How does a binder grip a surface where greasy side chains lie among charged ones? This site on the bacterial protein HicA poses that problem: a strand edge runs beside a helix, with acidic and basic residues around both. The binder is a nanobody. All structures and binding effects described here are computed, and none has been measured.

Target sequence: MNSKQKKTLVAVFKDPVSGTIEWAALENLLVAAGANVIEGNGSRVKFEKDGIIASFHLPHPNKEAKRYQVRDAREFLTQIGVEP

Starting nanobody: EVQLVESGGGLVQPGGSLTLSCAASGSGLIIDEMAWYRQAPGKKRELVAGINDGGNTKYMDSVKGRFTISRDNAKNSVYLQMNSLRAEDTAVYYCTAEVKRRLSGIQLRYWGQGTLVTVSS

A model of the two together, with the target as the first chain:
């Protein structure tokens, strides 16, 4: 995990939930945390590690992840044992 | 707790047919995708077919036209109709279900114990 991804990890865990995290940064963080992309096409993508799945609709056309998606990513990271 | 129970495996000759069934047990389950995976001895587990809660299906290329996945949401059950079976289809077949957590985008994937399908003359 590089320094950019570590900054994203910190941002994901900030309260109140951020609305300014770019989706690409969030995806890169989840992959760097060890998640596999199981359905990486179309308007839906899933990330899996250890039988835990986080499912997202891509935030098209916006480049930022929605706040609820950041919340879901935080929960996923917590359950797979990744925290700042 | 969620449990998946597979049935319908057995020994069949090449060209034969089998229907696999799998039921998810548990109260108040919200299941997104159900799927069948298989694993032959010495090989990695591979996706055979999947079906989501809206009925959209996907198949691995080698089974298209021979296998049909279907789902009964009222029974939390998934079925795999396997026709024109070949020796290469011999494997342990595992049922999966991706169960949604309430008020969350997080799902847990559950696995059955597996049912053996042997295609041999």

Numbering is sequential along each chain and follows no antibody scheme. The nanobody's CDR3 loop lies along the strand and against the helix, while CDR1 meets target Arg44 and Lys46. Each variant edits the reference, the best nanobody so far. Edits are in CDR3 unless noted.

## Variant 1

Binder Ile106 rests against target Ala54, Glu75 and Phe76, while binder Gln107 touches target Ile53 and pairs with its backbone. What do p.Ile106Phe and p.Gln107Tyr do together?

Result: The pair underperforms in silico and is dropped. No reliable pose emerges to show which ring is responsible.

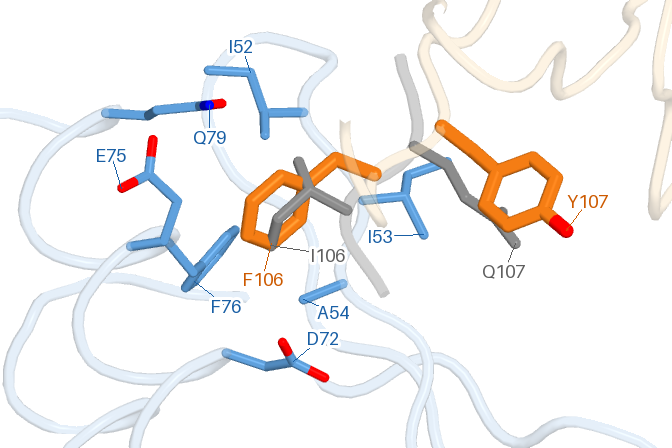
The edits p.Ile106Phe and p.Gln107Tyr, with old side chains gray, new ones orange and target residues, including Ile53 and Phe76, blue. Throughout, dashed lines are the polar contacts of just the one model drawn; the description keeps to bonds found in a majority of the models.

## Variant 2

What about p.Gln107Tyr alone, replacing the glutamine paired with target Ile53?

Result: This variant outperforms in silico and becomes the reference. Tyrosine keeps both contacts with Ile53 and also reaches target Ser55, so its ring may cover the strand better. That implicates phenylalanine in the previous variant.

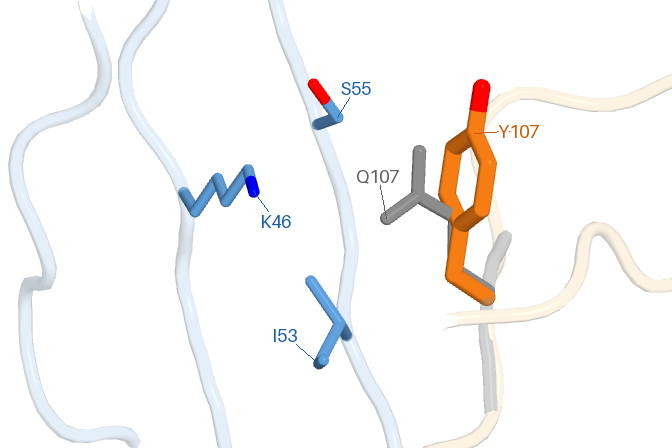
The edit p.Gln107Tyr beside target Lys46, Ile53 and Ser55.

## Variant 3

Binder Arg101 now hydrogen-bonds to Gln79 on the target helix. How does reversing its charge with p.Arg101Asp fare?

Result: It underperforms badly in silico and is discarded. There is no dependable pose, but aspartate may be repelled by target Glu75, the arginine's salt-bridge partner in the starting design.

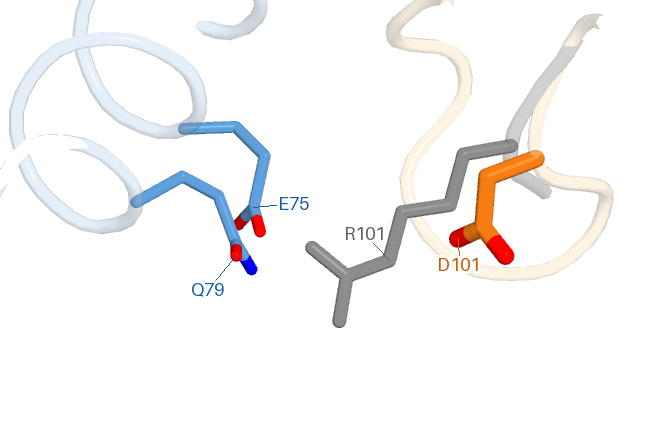
The edit p.Arg101Asp near target Glu75 and Gln79.

## Variant 4

The edit p.Arg101Gln neutralizes the residue bonded to target Gln79, and p.Ile106Leu reshapes the one against target Ala54, Glu75 and Phe76. What is their joint effect?

Result: Together they outperform in silico, and both are carried forward. Glutamine keeps the hydrogen bond, and leucine adds packing against Gln79. Binder Ser104 gains a bond to target Glu75, though binder Gly105 loses its backbone bonds. Leucine's branching may suit the helix better, but neither edit is isolated.

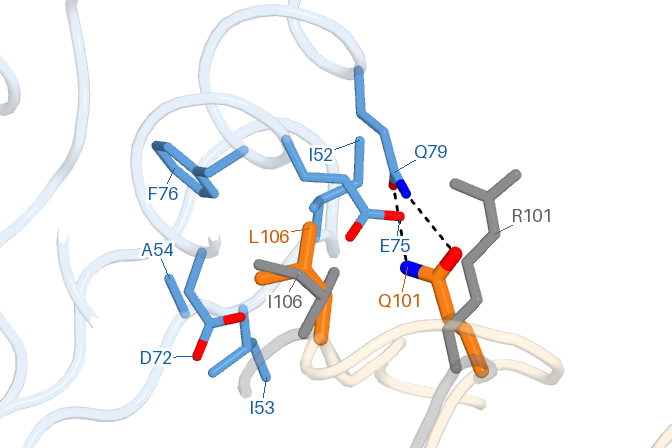
The edits p.Arg101Gln and p.Ile106Leu with target Ala54, Glu75, Phe76 and Gln79.

## Variant 5

Binder Arg109 forms a salt bridge with target Glu48, pairs with the backbone of target Gly51 and leans on target Ile53. What follows from p.Arg109Tyr?

Result: The variant underperforms by a wide margin in silico, so arginine stays. Tyrosine touches all three partners but cannot form the salt bridge, suggesting that charge matters here.

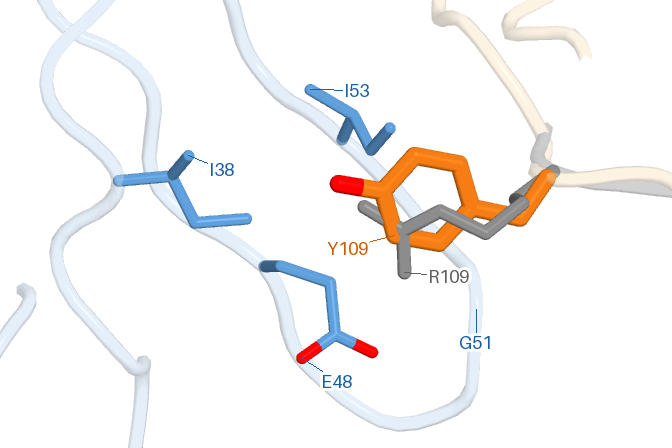
The edit p.Arg109Tyr among target Glu48, Gly51 and Ile53.

## Variant 6

Binder Glu98 bridges to target Lys46 and touches target Ile53, while binder Leu106 meets target Ala54, Glu75, Phe76 and Gln79. How do p.Glu98Ile and p.Leu106Ile fare?

Result: They underperform in silico, and neither is kept. Both positions retain their packing partners, but the Lys46 bridge disappears, as do bridges from binder Asp32 to target Arg44 and binder Glu33 to Lys46. Lost charge pairing is a plausible cause, though either edit could contribute.

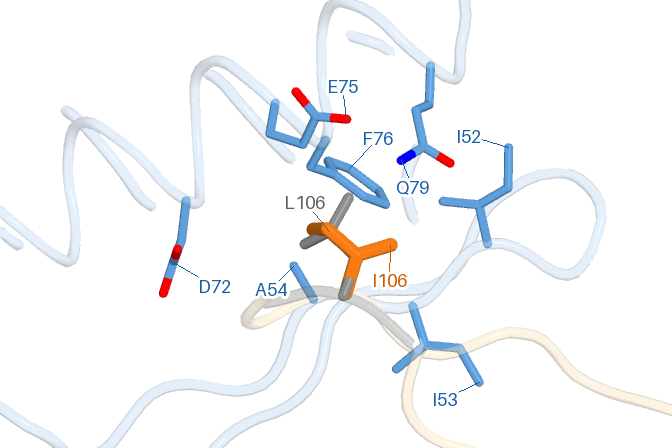
The edit p.Leu106Ile with target Ala54, Glu75, Phe76 and Gln79.

## Variant 7

Binder Ser104 hydrogen-bonds to target Glu75. What does p.Ser104Pro do?

Result: It underperforms heavily in silico, and serine remains. Proline only grazes target Asp72, and binder Gln101 loses its bond to target Gln79. The rigid ring, which has no hydroxyl, probably reshapes the loop.

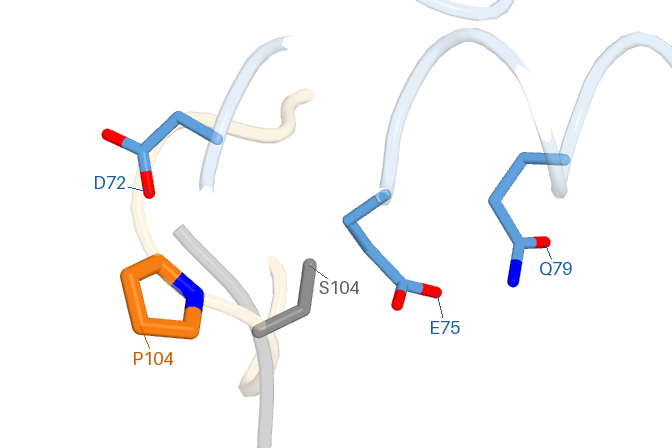
The edit p.Ser104Pro beside target Asp72, Glu75 and Gln79.

## Variant 8

Binder Leu106 sits between the target's strand and helix, and binder Tyr107 pairs with target Ile53. What happens with p.Leu106Ile and p.Tyr107Gln?

Result: In silico, the combination greatly underperforms the reference, which stands. The backbone pairing survives, but isoleucine no longer reaches target Gln79, and binder Asp32 loses target Arg44. The loop may seat less well.

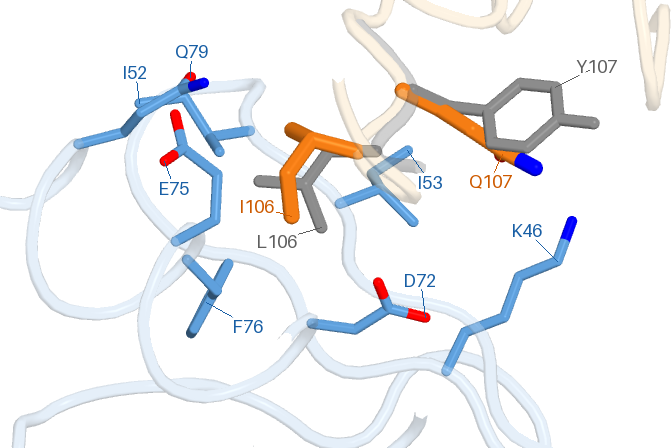
The edits p.Leu106Ile and p.Tyr107Gln with target Ile53, Phe76 and Gln79.

## Variant 9

In CDR1, binder Asp32 forms salt bridges with target Arg44 and Lys46. How does p.Asp32Ser compare?

Result: Serine underperforms in silico and is set aside. It makes no lasting contact with the target, presumably because a short, neutral side chain cannot hold the basic pair.

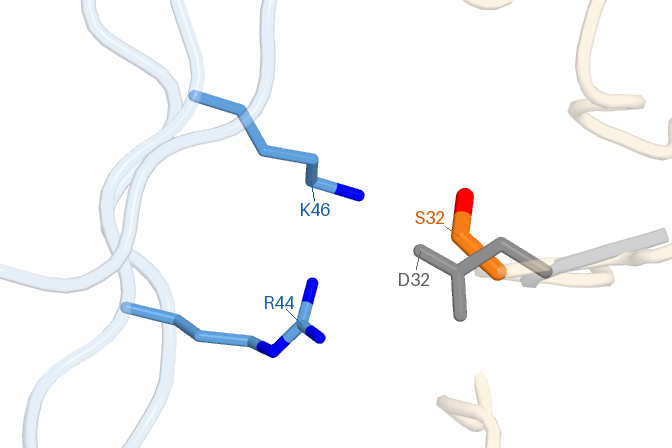
The edit p.Asp32Ser facing target Arg44 and Lys46.

## Variant 10

Binder Leu106 nestles against target Ala54, Glu75, Phe76 and Gln79. What comes of p.Leu106His?

Result: Histidine underperforms sharply in silico and is not kept. No trustworthy pose is available, but a polar ring may fit poorly in this largely nonpolar pocket.

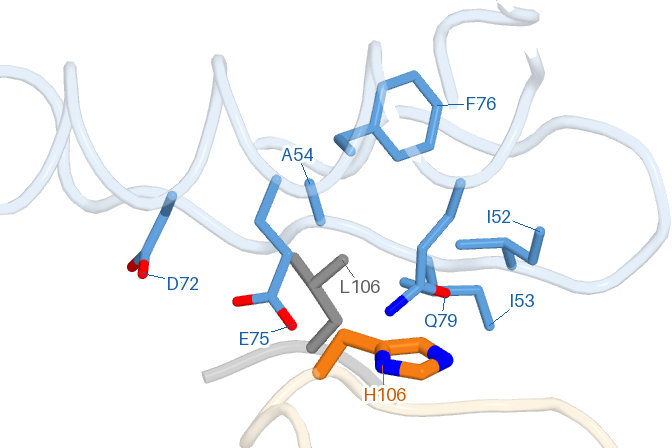
The edit p.Leu106His, laid onto the reference pose, near target Ala54 and Phe76.

## Variant 11

Binder Leu103 just brushes target Glu75, while binder Leu106 occupies the pocket beside target Phe76. What do p.Leu103Tyr and p.Leu106Trp bring?

Result: The pair underperforms severely in silico and is dropped. Tyrosine remains peripheral, tryptophan trades target Ala54 for Ile52, and binder Gln101 and Ser104 lose their bonds to the helix. Crowding by tryptophan seems likely, although it is not tested alone.

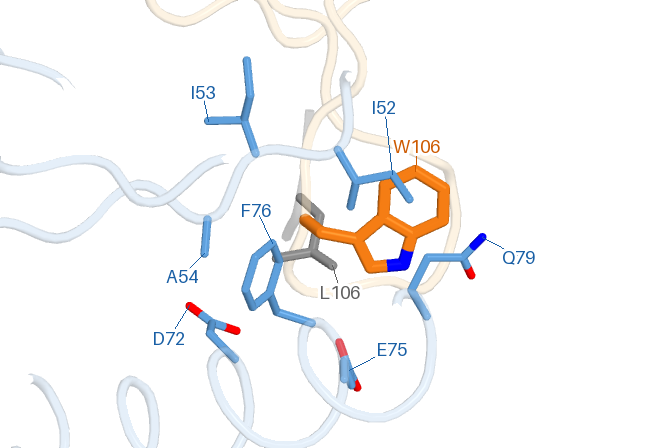
The edit p.Leu106Trp among target Ile52, Ala54 and Phe76.

## Variant 12

Aspartate branches like leucine but carries a charge. How does p.Leu106Asp fare in leucine's place against target Ala54, Glu75, Phe76 and Gln79?

Result: It strongly underperforms in silico, leaving the reference unchanged. The pose is uncertain, but burying a carboxylate beside Glu75 would be expected to be costly.

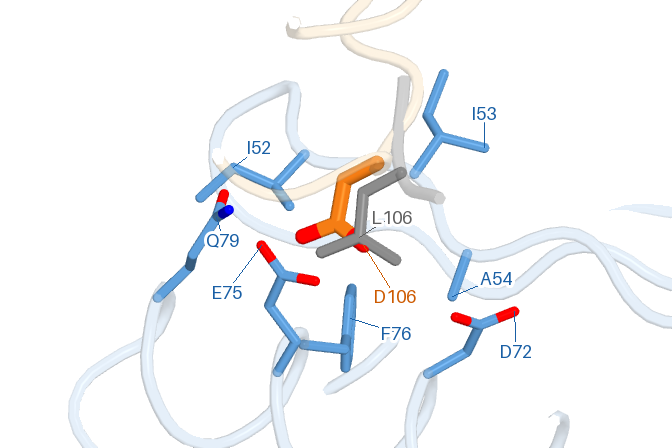
The edit p.Leu106Asp, laid onto the reference pose, near target Glu75 and Phe76.

## Variant 13

The edit p.Leu106Phe puts a nonpolar ring into that same pocket. What is the outcome?

Result: Phenylalanine underperforms by a large margin in silico, so leucine stays. The ring meets target Ile52 and Ile53 in place of Ala54 and Glu75, and binder Gln101 and Ser104 lose their hydrogen bonds. Shape appears to matter along with hydrophobicity.

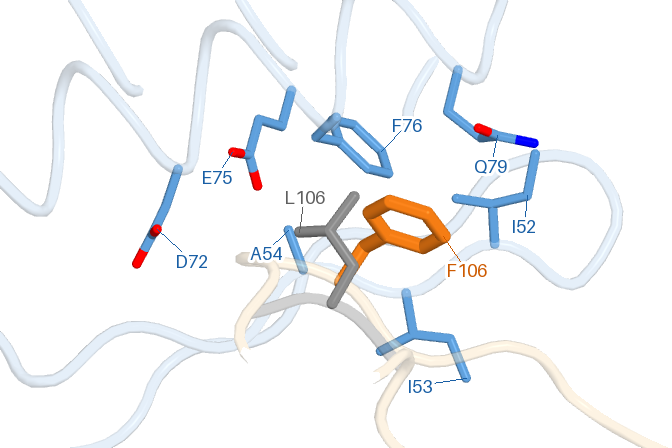
The edit p.Leu106Phe with target Ile52, Ile53, Phe76 and Gln79.

## Variant 14

Binder Gln101 bonds to target Gln79, and binder Leu108 lies against target Gly51 and Ile52. What do p.Gln101Ile and p.Leu108Arg change?

Result: The variant roughly matches the reference in silico and is not adopted. Both new side chains merely skim the target, and binder Arg109 loses its bridge to target Glu48. The contacts do not explain why this costs so little.

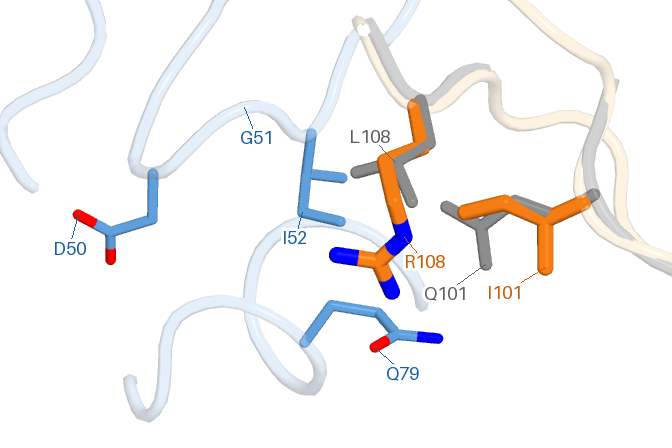
The edits p.Gln101Ile and p.Leu108Arg near target Asp50, Gly51, Ile52 and Gln79.

## Variant 15

Binder Gly105 makes only glancing contact with target Asp72 and Glu75. What happens with p.Gly105Lys?

Result: Lysine outperforms in silico and joins the reference. It scarcely touches Asp72, so direct contacts do not explain the gain. Longer-range attraction to the acidic helix is one possibility.

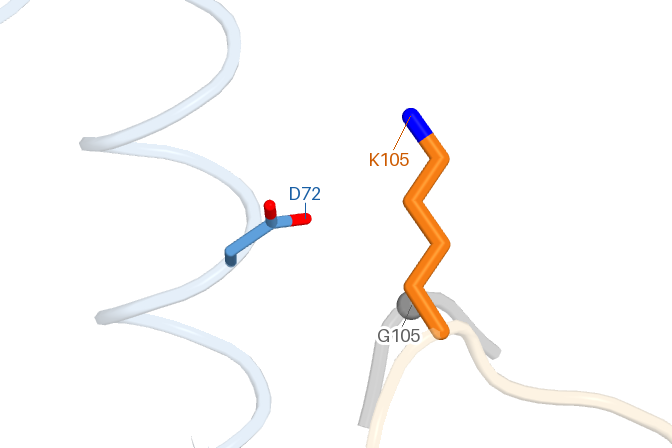
The edit p.Gly105Lys beside target Asp72.

## Variant 16

Binder Tyr107 pairs with the backbone of target Ile53. How does p.Tyr107Gln fare by itself?

Result: It underperforms in silico, and tyrosine is retained. Glutamine keeps the pairing and rests on Ile53, but binder Gln101 loses target Gln79, so the ring may help position the loop. The larger drop in variant 8 hints that isoleucine at 106 also hurt, although the references differ.

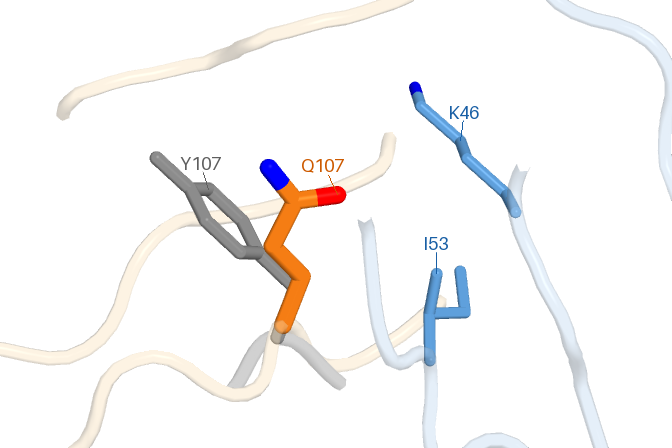
The edit p.Tyr107Gln with target Lys46 and Ile53.

## Variant 17

Binder Ser104 now only lightly touches target Glu75 and Gln79. What does the longer side chain of p.Ser104Met do?

Result: In silico it underperforms substantially and is rejected. Methionine settles against Gln79, while binder Gln101 loses its bond to that residue. As with proline, the local arrangement of the loop may be disturbed.

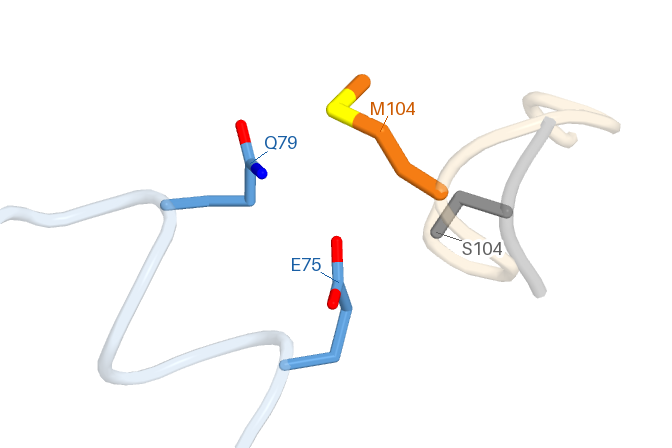
The edit p.Ser104Met near target Glu75 and Gln79.

## What the target wants

The best design is variant 15, which carries p.Arg101Gln, p.Gly105Lys, p.Ile106Leu and p.Gln107Tyr. It far outperforms the start in silico, and its interface is predicted with confidence.

Final nanobody: EVQLVESGGGLVQPGGSLTLSCAASGSGLIIDEMAWYRQAPGKKRELVAGINDGGNTKYMDSVKGRFTISRDNAKNSVYLQMNSLRAEDTAVYYCTAEVKQRLSKLYLRYWGQGTLVTVSS

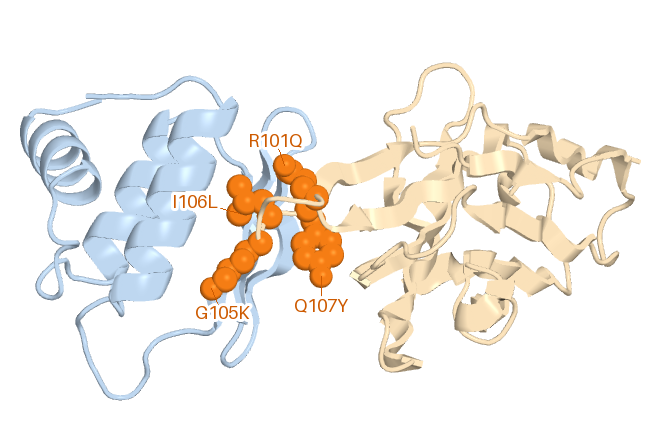
The final complex, with the target pale blue, the binder pale orange and side chains that differ from the start as orange spheres.

The predictions favor a CDR3 whose backbone at 107 and 109 pairs with target Ile53 and Gly51, with tyrosine preferred over glutamine at 107. Binder position 106 calls for a medium aliphatic side chain, with leucine the best tried, against target Ala54, Glu75, Phe76 and Gln79.

Around that core, they favor complementary charges: binder Asp32, and probably Glu98, toward the target's Arg44 and Lys46 patch, binder Arg109 toward target Glu48, and binder Lys105 near the acidic helix. Small serine suits binder position 104, while 101 and 108 appear more tolerant.

For predicted binding, the things to avoid in the binder are rings or an acid at 106, an acid at 101, proline or methionine at 104, and removal of the charge at 32 or 109.